# Side-chain changes in a nanobody against an archaeal tRNA-binding domain

The target, a tRNA-binding domain-containing protein from Candidatus Micrarchaeota: MATLEDFQKLDLRVGKVIDVQDADTKKPMYVLKIDFGELGIKQAIAGIKPFYTEEEILNKKFIFVVNIEPKKIANVLSECMILAASFNDKEKVVILQPEKDIEIGSKVS

The starting nanobody: EVQLVESGGGLVQPGGSLRLSCVGSGRISSIVATGWYRQAPGQEPEFLARIYRRGNTTYADSVKGRFTISRDLAKSTVYLQMDYLKPEDTAVYYCNAYGTPGTPKAWGQGTQVTVSS

Structure prediction before any mutation:
Amino acid sequence: MATLEDFQKLDLRVGKVIDVQDADTKKPMYVLKIDFGELGIKQAIAGIKPFYTEEEILNKKFIFVVNIEPKKIANVLSECMILAASFNDKEKVVILQPEKDIEIGSKVS
Amino acid sequence: EVQLVESGGGLVQPGGSLRLSCVGSGRISSIVATGWYRQAPGQEPEFLARIYRRGNTTYADSVKGRFTISRDLAKSTVYLQMDYLKPEDTAVYYCNAYGTPGTPKAWGQGTQVTVSS
Repeated sequence: MATLEDFQKLDLRVGKVIDVQDADTKKPMYVLKIDFGELGIKQAIAGIKPFYTEEEILNKKFIFVVNIEPKKIANVLSECMILAASFNDKEKVVILQPEKDIEIGSKVS
Repeated sequence: EVQLVESGGGLVQPGGSLRLSCVGSGRISSIVATGWYRQAPGQEPEFLARIYRRGNTTYADSVKGRFTISRDLAKSTVYLQMDYLKPEDTAVYYCNAYGTPGTPKAWGQGTQVTVSS
């Protein structure tokens, strides 16, 4: 059973995707650059390419975990993770957005 | 080894306009974004605007509609056009440049903007 203290270990933020590139990986993935305001610009590798075009994600705000341990994938540093809902063993994958507009870098709780 | 130099500050009356310049030199090809911040005495720095490599932009709500960020790639220069200036816009204005991962690669030395009668 997760505690409130466990949840509070995650730093969840609203970020704006400012760049989208194809990853040099066997699986269809994007390399995203995300602006988190005063937290700066972070990079992520995300397996959302089968479900989203660049136009659907560029310049839009989504929710990220920003304090996940950085990891190199295909020589690209992944520093944060985009949050998504999946249905029926990834038959559908839908990335999460703020329901109303809010400042980049806003904390999510 | 990116260097940034701000210019264009000065004294302006309320309602007036200024255009700030941020000239970059050095290894500028690694820059993902260039932004403007301001800091009044005793205050934390306030984000104003950022322009990204693709040319897309982000503005703080406090300046949206009054300030415009733009660039001239041939001159390695990023501009901040500031319109309808108010006394509360008085601050030192800084530009910075970001690469990935998300720490600034460079800050300028700052340019003073004073909005006063």

The site lay mainly on the target's strands, where hydrophobic Ile18 and Ile41 sat among charged Lys16, Asp19, Lys33 and Asp35. The nanobody's CDR2 supplied most of the polar contacts, while CDR1 and CDR3 packed around target Ile41. Residues are the binder's unless marked as the target's, and numbering is sequential along each chain, not an antibody scheme.

All structures and binding effects came from computation, and none was measured. A script chose the substitutions, and each mutant was built from and compared with the best design so far, called the baseline.

## CDR2 and the target's strands

Consider R50V, T57R, T100I and G102I. Arg50 had formed a salt bridge with target Asp35, Thr57's backbone had hydrogen-bonded to target Lys16, and Thr100 and Gly102 had grazed target Ile41. Predicted binding was far worse, with no reliable pose. Valine cannot pair with a carboxylate, so the lost salt bridge was one plausible cause.

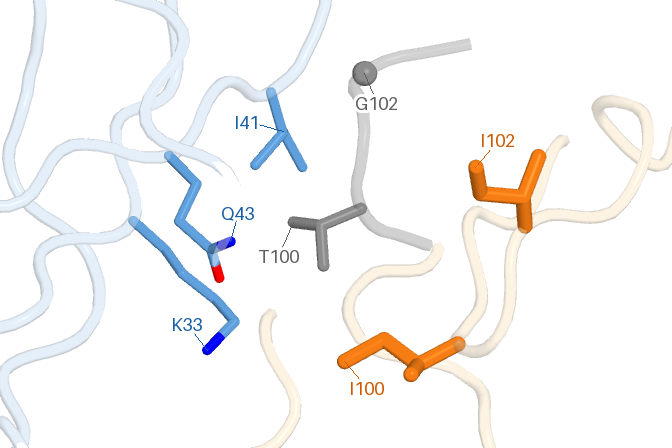
T100I and G102I overlaid on the baseline pose near target Lys33, Ile41 and Gln43, with old side chains gray, new ones orange and target residues blue. These views use one predicted model apiece and draw its polar contacts as dashes; the text goes by what most predictions agree on, which may be fewer bonds.

N56F and T58S replaced Asn56, which hydrogen-bonded to target Asn59 and the backbone of target Ile18, and Thr58, which bonded to target Lys16. The pair appeared detrimental to predicted binding. Ser58 kept its hydrogen bond, while Phe56 packed against target Leu58 and Asn59. In this setting, the added packing may not have repaid the asparagine's lost bonds.

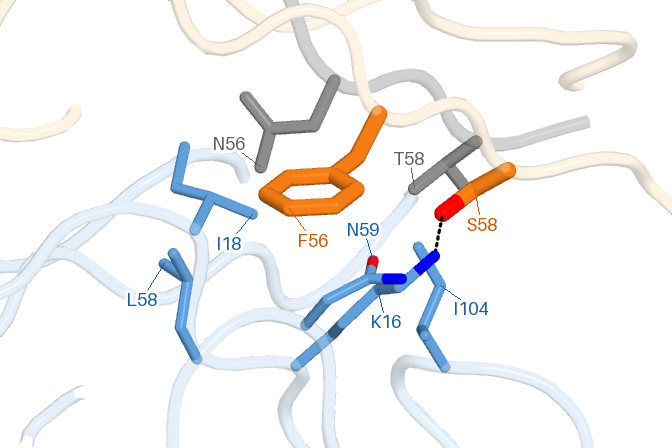
N56F and T58S with target Lys16, Ile18, Leu58 and Asn59.

R50P, R54E, Y98W and T100I changed Arg50, Arg54 with its salt bridges to target Asp19 and Glu54, Tyr98 against target Gly40 and Ile41, and the peripheral Thr100. The set was strongly unfavorable for modelled binding and gave no dependable pose. A glutamate facing two acids would be expected to repel them, and proline could have distorted the strand at position 50.

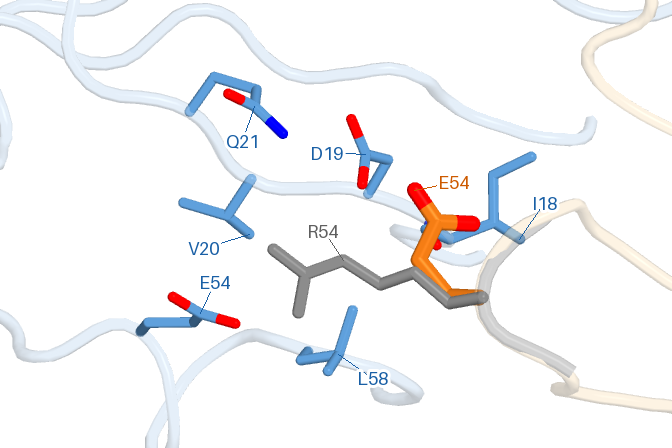
R54E overlaid on the baseline pose near target Asp19, Glu54 and Leu58.

Take V32L with N56F, where Val32 had rested on target Lys33 and Ile41, and Asn56 had bonded to target Ile18 and Asn59. Predicted binding fell sharply. With no trustworthy pose to inspect, the size of the drop went unexplained.

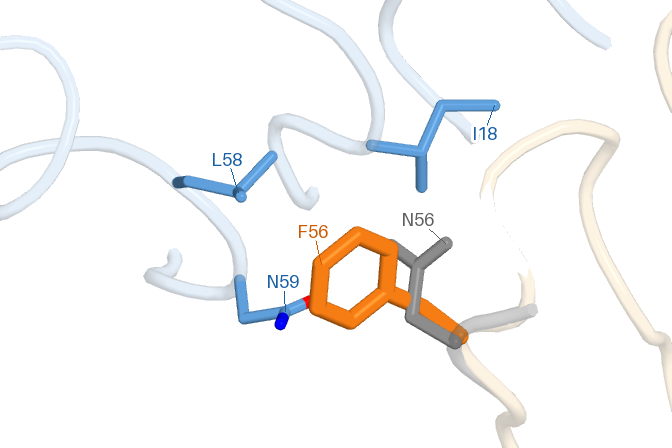
N56F overlaid on the baseline pose beside target Ile18, Leu58 and Asn59.

## The Asp35 contact and the CDR3 edge

R50T, T100Y, P101E and G102I altered the partner of target Asp35 and a CDR3 stretch that skimmed the surface, with Pro101 near target Leu77 and Glu79. The mutant appeared highly detrimental to computed binding, and its placement was uncertain. Besides losing the salt bridge, it may have suffered from swapping out proline and glycine, which often set a loop's shape.

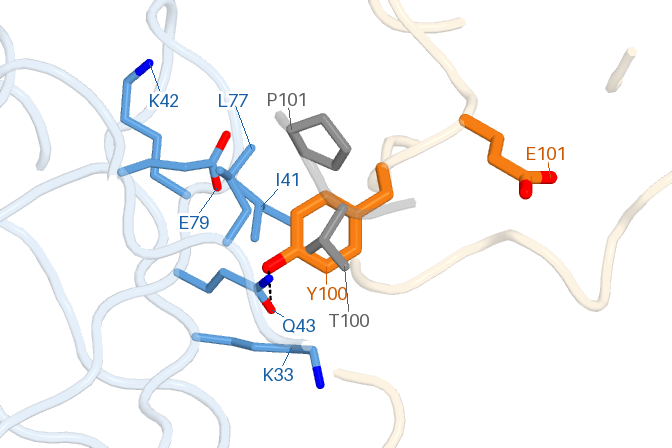
T100Y and P101E near target Lys33, Ile41, Leu77 and Glu79.

Y52T, R54L, N56L and P101N involved Tyr52, which packed on target Ile18 and hydrogen-bonded to target Asp35, along with the salt-bridging Arg54, the hydrogen-bonding Asn56 and the peripheral Pro101. They were very unfavorable for predicted binding, leaving no credible pose. Leucines cannot replace polar bonds, and threonine probably lacked tyrosine's reach.

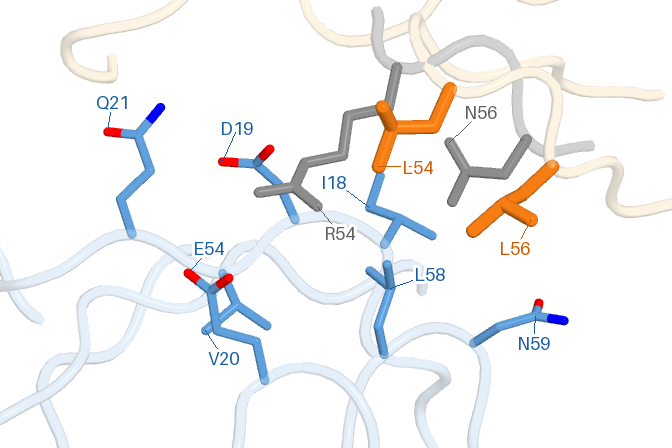
R54L and N56L with target Asp19, Glu54, Leu58 and Asn59.

Consider R50P, T57D, T58R and Y98F, at residues that had contacted target Asp35 (Arg50), Lys16 (both threonines), and Gly40 and Ile41 (Tyr98). Modelled binding became much worse, and no pose was convincing. The salt bridge was again impossible, and Arg58 may have brought positive charge too near target Lys16.

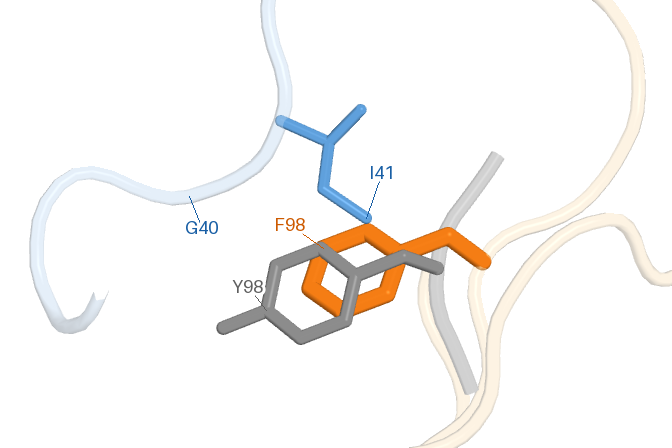
Y98F overlaid on the baseline pose beside target Gly40 and Ile41.

## Position 56 and the surrounding loops

N56F and G99E paired a change at Asn56, the partner of target Ile18 and Asn59, with one at Gly99, which had no steady contact. The combination appeared severely detrimental to predicted binding. No reliable pose emerged, and the contacts did not explain why.

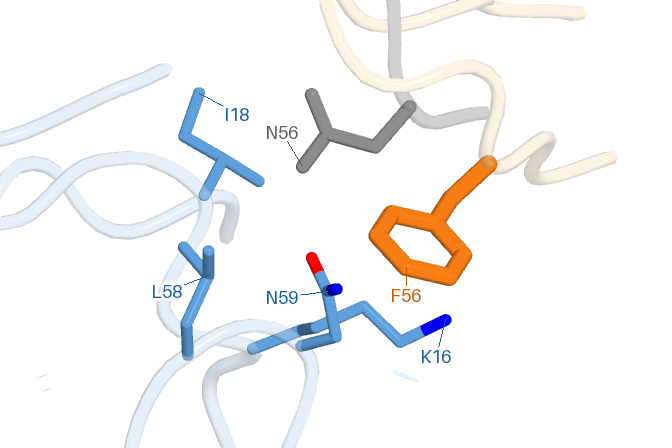
N56F with target Lys16, Ile18, Leu58 and Asn59.

N56F and T57S changed Asn56 and its neighbor, whose backbone bonded to target Lys16. This mutant was strongly unfavorable for computed binding and could not be placed with confidence. Serine can make the same backbone bond, so contacts alone did not account for so large a loss.

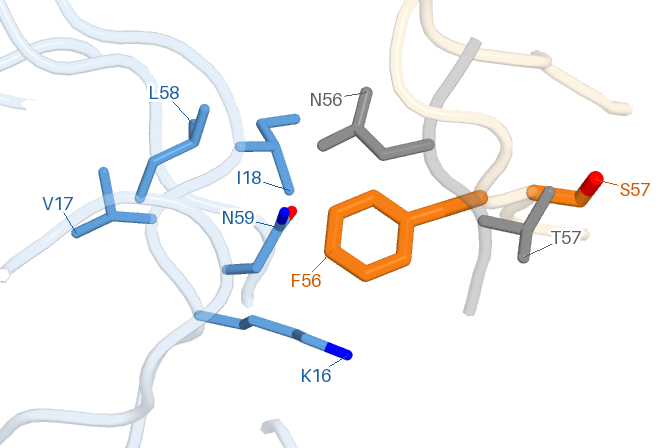
N56F and T57S near target Lys16, Ile18 and Asn59.

Now take I31L with N56F. Ile31 had made no lasting contact, while Asn56 still bonded to target Ile18 and Asn59. Predicted binding stayed about the same, and the baseline was kept. Leu31 remained off the target and Phe56 lay against target Leu58 and Asn59. New framework contacts, from Phe47 to target Gly37 and Glu38 and from Asp61 to target Glu103, may have offset the lost bonds.

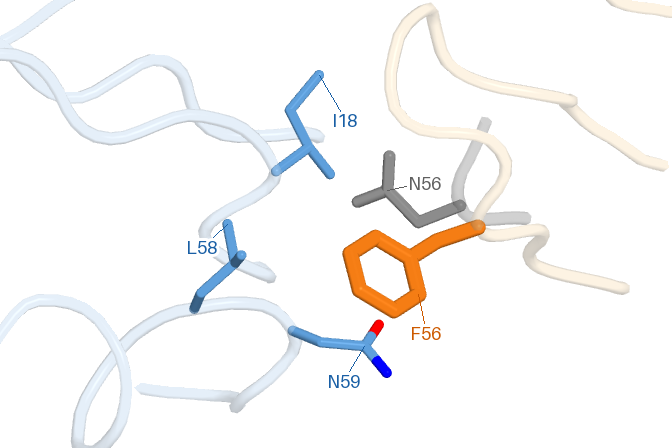
N56F beside target Ile18, Leu58 and Asn59.

## Tyr52 and the rim of the site

Y52I, N56V, T100Q and G102F replaced two CDR2 residues that bonded to target Asp35, Ile18 and Asn59, plus two that brushed target Ile41. They appeared very detrimental to modelled binding, with no dependable pose. Isoleucine and valine offer no side-chain hydrogen bonds, which probably mattered on this polar surface.

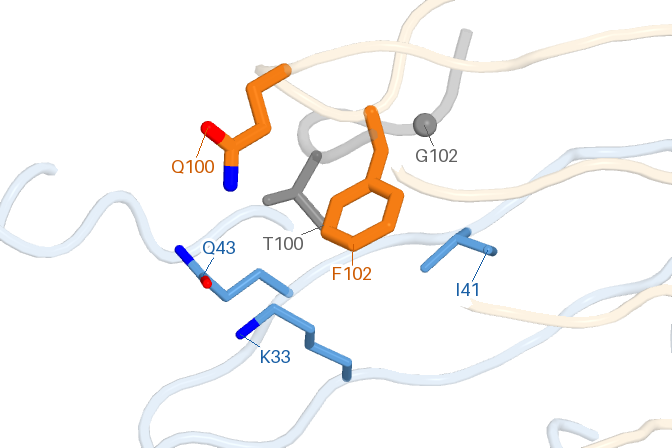
G102F and T100Q near target Lys33, Ile41 and Gln43.

R50Y, Y52F, N56F and T100H changed both partners of target Asp35, along with Asn56 beside target Asn59 and Thr100 at the rim. The set was highly unfavorable for predicted binding, and the pose was unresolved. Phe52 kept the ring but not the hydroxyl, so without Arg50 the target's carboxylate may have been left unsatisfied.

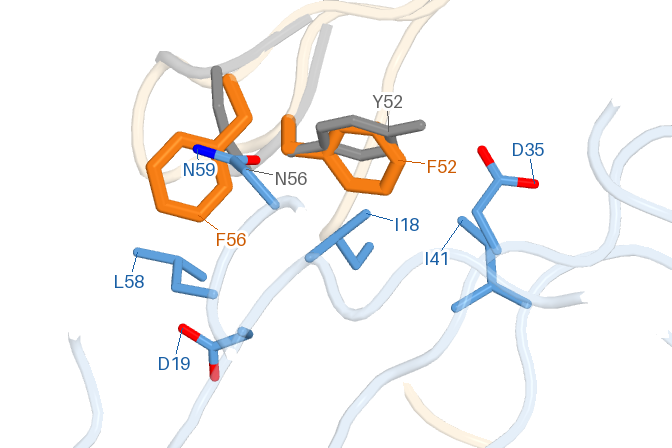
N56F and Y52F overlaid on the baseline pose near target Ile18, Asp35 and Asn59.

Consider R50Y, Y52V, Y98F and P101F, covering the same two partners of target Asp35, Tyr98 on target Ile41, and Pro101 near target Glu79. Computed binding dropped steeply, again without a credible pose. Disruption around target Asp35 was a likely contributor, though it could not be separated from the CDR3 changes.

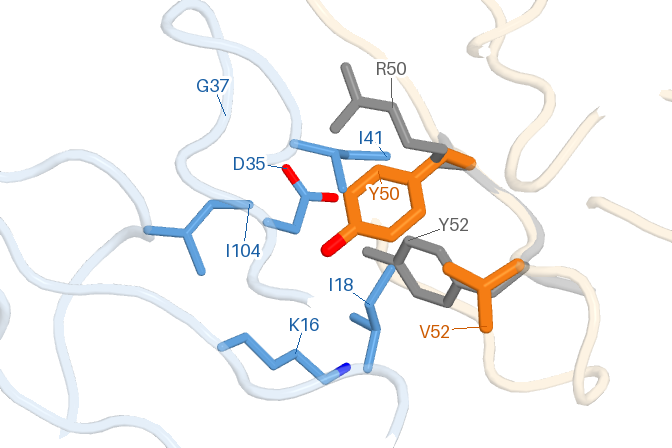
R50Y and Y52V overlaid on the baseline pose near target Ile18, Asp35 and Ile41.

## CDR1 and CDR3 around Ile41

I31L and G99E changed residues that had no steady contact with the target. The pair appeared beneficial to predicted binding and became the baseline. Neither new side chain settled on the target, but framework Tyr37 gained packing and a hydrogen bond with target Glu38, and Pro101 took over from Val32 in packing on target Lys33. The effect was presumably indirect, perhaps through loop shape.

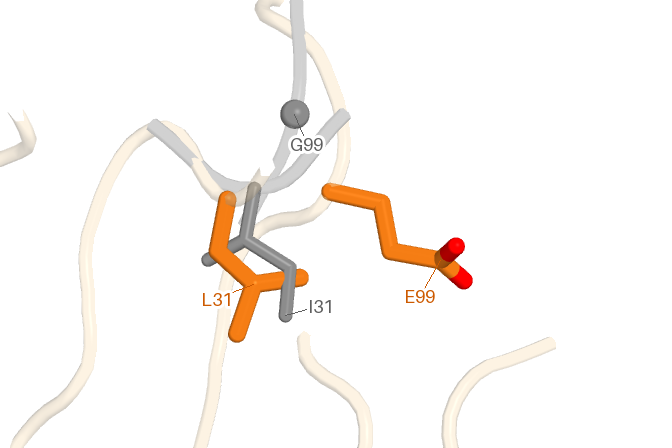
G99E and I31L, with no target residue close enough to be drawn.

V32L, T57S, T103L and P104K came next. Val32 had packed on target Ile41 and Thr57's backbone had bonded to target Lys16, while Thr103 and Pro104 had no stable contacts. The mutant was strongly favorable for predicted binding, and all four substitutions were carried forward.

The pose shifted. Leu32 spread across target Ile18, Asp19, Lys33 and Ile41, and Leu103 covered target Lys33, Ile41, Lys42 and Gln43. Ser57 only grazed target Lys16, and Lys104 made no steady contact. Phe47 gained packing on target Gly37 and Glu38, Tyr37 moved its hydrogen bond to target Gly37's backbone, and Asn56 lost its bond to target Ile18.

The leucines plausibly helped by burying the target's isoleucines and the hydrocarbon stem of its Lys33. Neither was tested alone, however, and V32L had fared badly alongside N56F in the starting design, so any benefit depended on context.

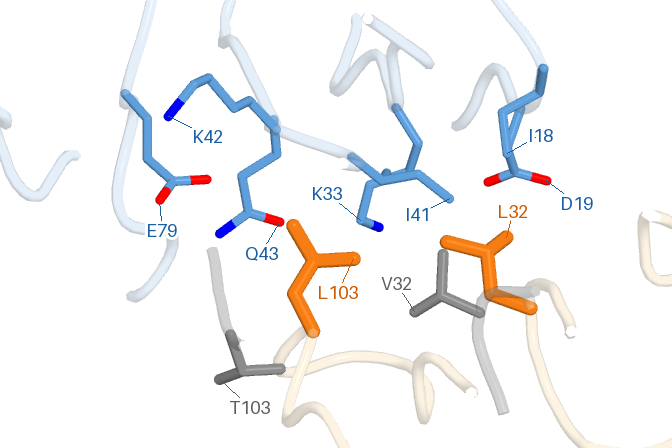
V32L and T103L with target Ile18, Asp19, Lys33, Ile41 and Gln43.

Consider L32F, N56D, T58D and L103P, which replaced both of those leucines, Asn56 at target Asn59, and Thr58 at target Lys16 and Ile104. Predicted binding was far poorer, with no reliable pose. Phenylalanine may have been too bulky, proline too short, and the aspartates ill-suited to an acid-rich surface.

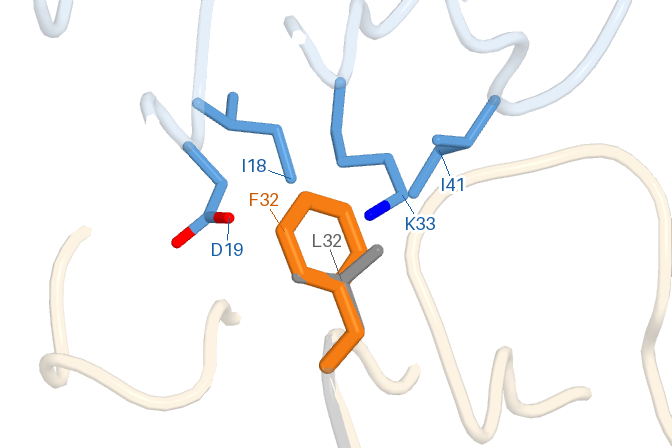
L32F overlaid on the baseline pose near target Ile18, Asp19, Lys33 and Ile41.

## The CDR2 face and its neighbors

L32I, Y52I, R54H and Y98M altered Leu32 on the target's isoleucines, Tyr52 at target Asp35, Arg54 at target Glu54, and Tyr98, which now also bonded to target Ile41's backbone. They appeared severely detrimental to modelled binding, and placement was uncertain. Histidine is shorter than arginine and mostly uncharged, so the salt bridge probably went, along with the tyrosines' hydrogen bonds.

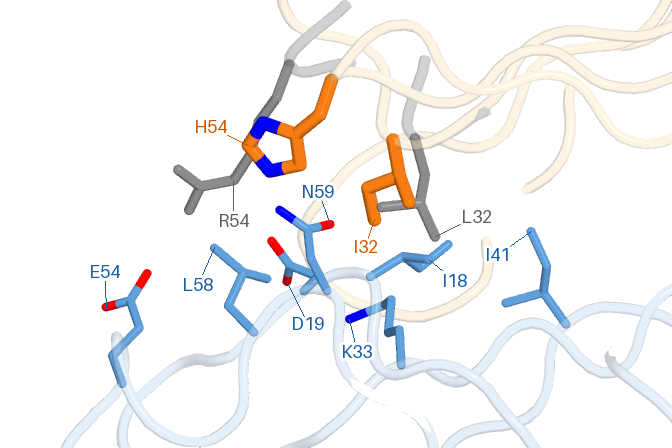
L32I and R54H near target Ile18, Lys33, Glu54 and Leu58.

R50L and Y52R changed just the two partners of target Asp35, of which Arg50 now also reached target Ile41 and the backbone of target Gly37. The pair was very unfavorable for predicted binding and yielded no trustworthy pose. An arginine at 52 did not compensate, suggesting that the position of the charge mattered.

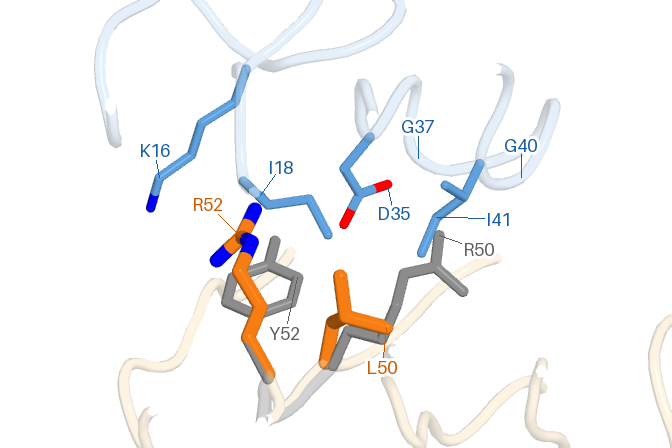
Y52R and R50L overlaid on the baseline pose near target Ile18, Asp35 and Gly37.

Take S30K, N56F, T58S and K105Q. Ser30 and Lys105 had no steady contacts, Asn56 bonded only to target Asn59, and Thr58 met target Lys16 and Ile104. Predicted binding improved, and this mutant became the baseline.

Phe56 packed on target Leu58 and Asn59, Ser58 kept the bond to target Lys16, and Lys30 and Gln105 stayed off the interface. Ser57 gained a backbone bond to target Lys16, and framework Lys64 formed a salt bridge with target Glu103. Leu32 lost its packing on target Ile41, and Tyr37 its bond to target Gly37.

N56F with T58S had lowered predicted binding in the starting design. Here Asn56 had already lost its bond to target Ile18, so replacing it may have cost less, although S30K and K105Q could also have contributed.

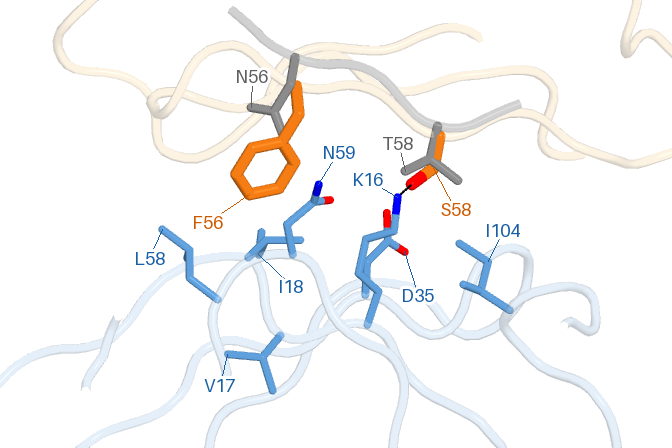
T58S and N56F with target Lys16, Leu58, Asn59 and Ile104.

## The whole interface

The best design carried S30K, I31L, V32L, N56F, T57S, T58S, G99E, T103L, P104K and K105Q. It had a confidently modelled interface and far better predicted binding than the start.

Its sequence: EVQLVESGGGLVQPGGSLRLSCVGSGRISKLLATGWYRQAPGQEPEFLARIYRRGFSSYADSVKGRFTISRDLAKSTVYLQMDYLKPEDTAVYYCNAYETPGLKQAWGQGTQVTVSS

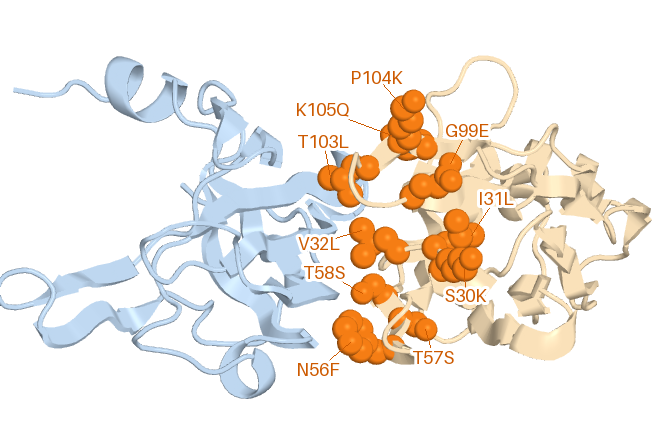
The final complex, with the target pale blue, the binder pale orange and side chains that differ from the start as orange spheres.

The predictions favored a polar core of Arg50 and Tyr52 on target Asp35, supported by Arg54 at target Glu54 and Tyr98 at target Ile41. Every mutant that replaced one of these fared far worse, though always with other changes present. Arg53 and Lys64 added positive partners for target Asp19 and Glu103.

Around that core, the predictions favored leucines at 32 and 103 over the target's Ile18, Lys33 and Ile41 patch, Phe47 against target Gly37 and Glu38, and small hydroxyl residues at 57 and 58 beside target Lys16. Phe56 on target Leu58 was favored only in the later background.

The changes to avoid, by these predictions, were removing the partners of target Asp35, adding acids to the CDR2 face, and combinations that rebuilt positions 100 to 102.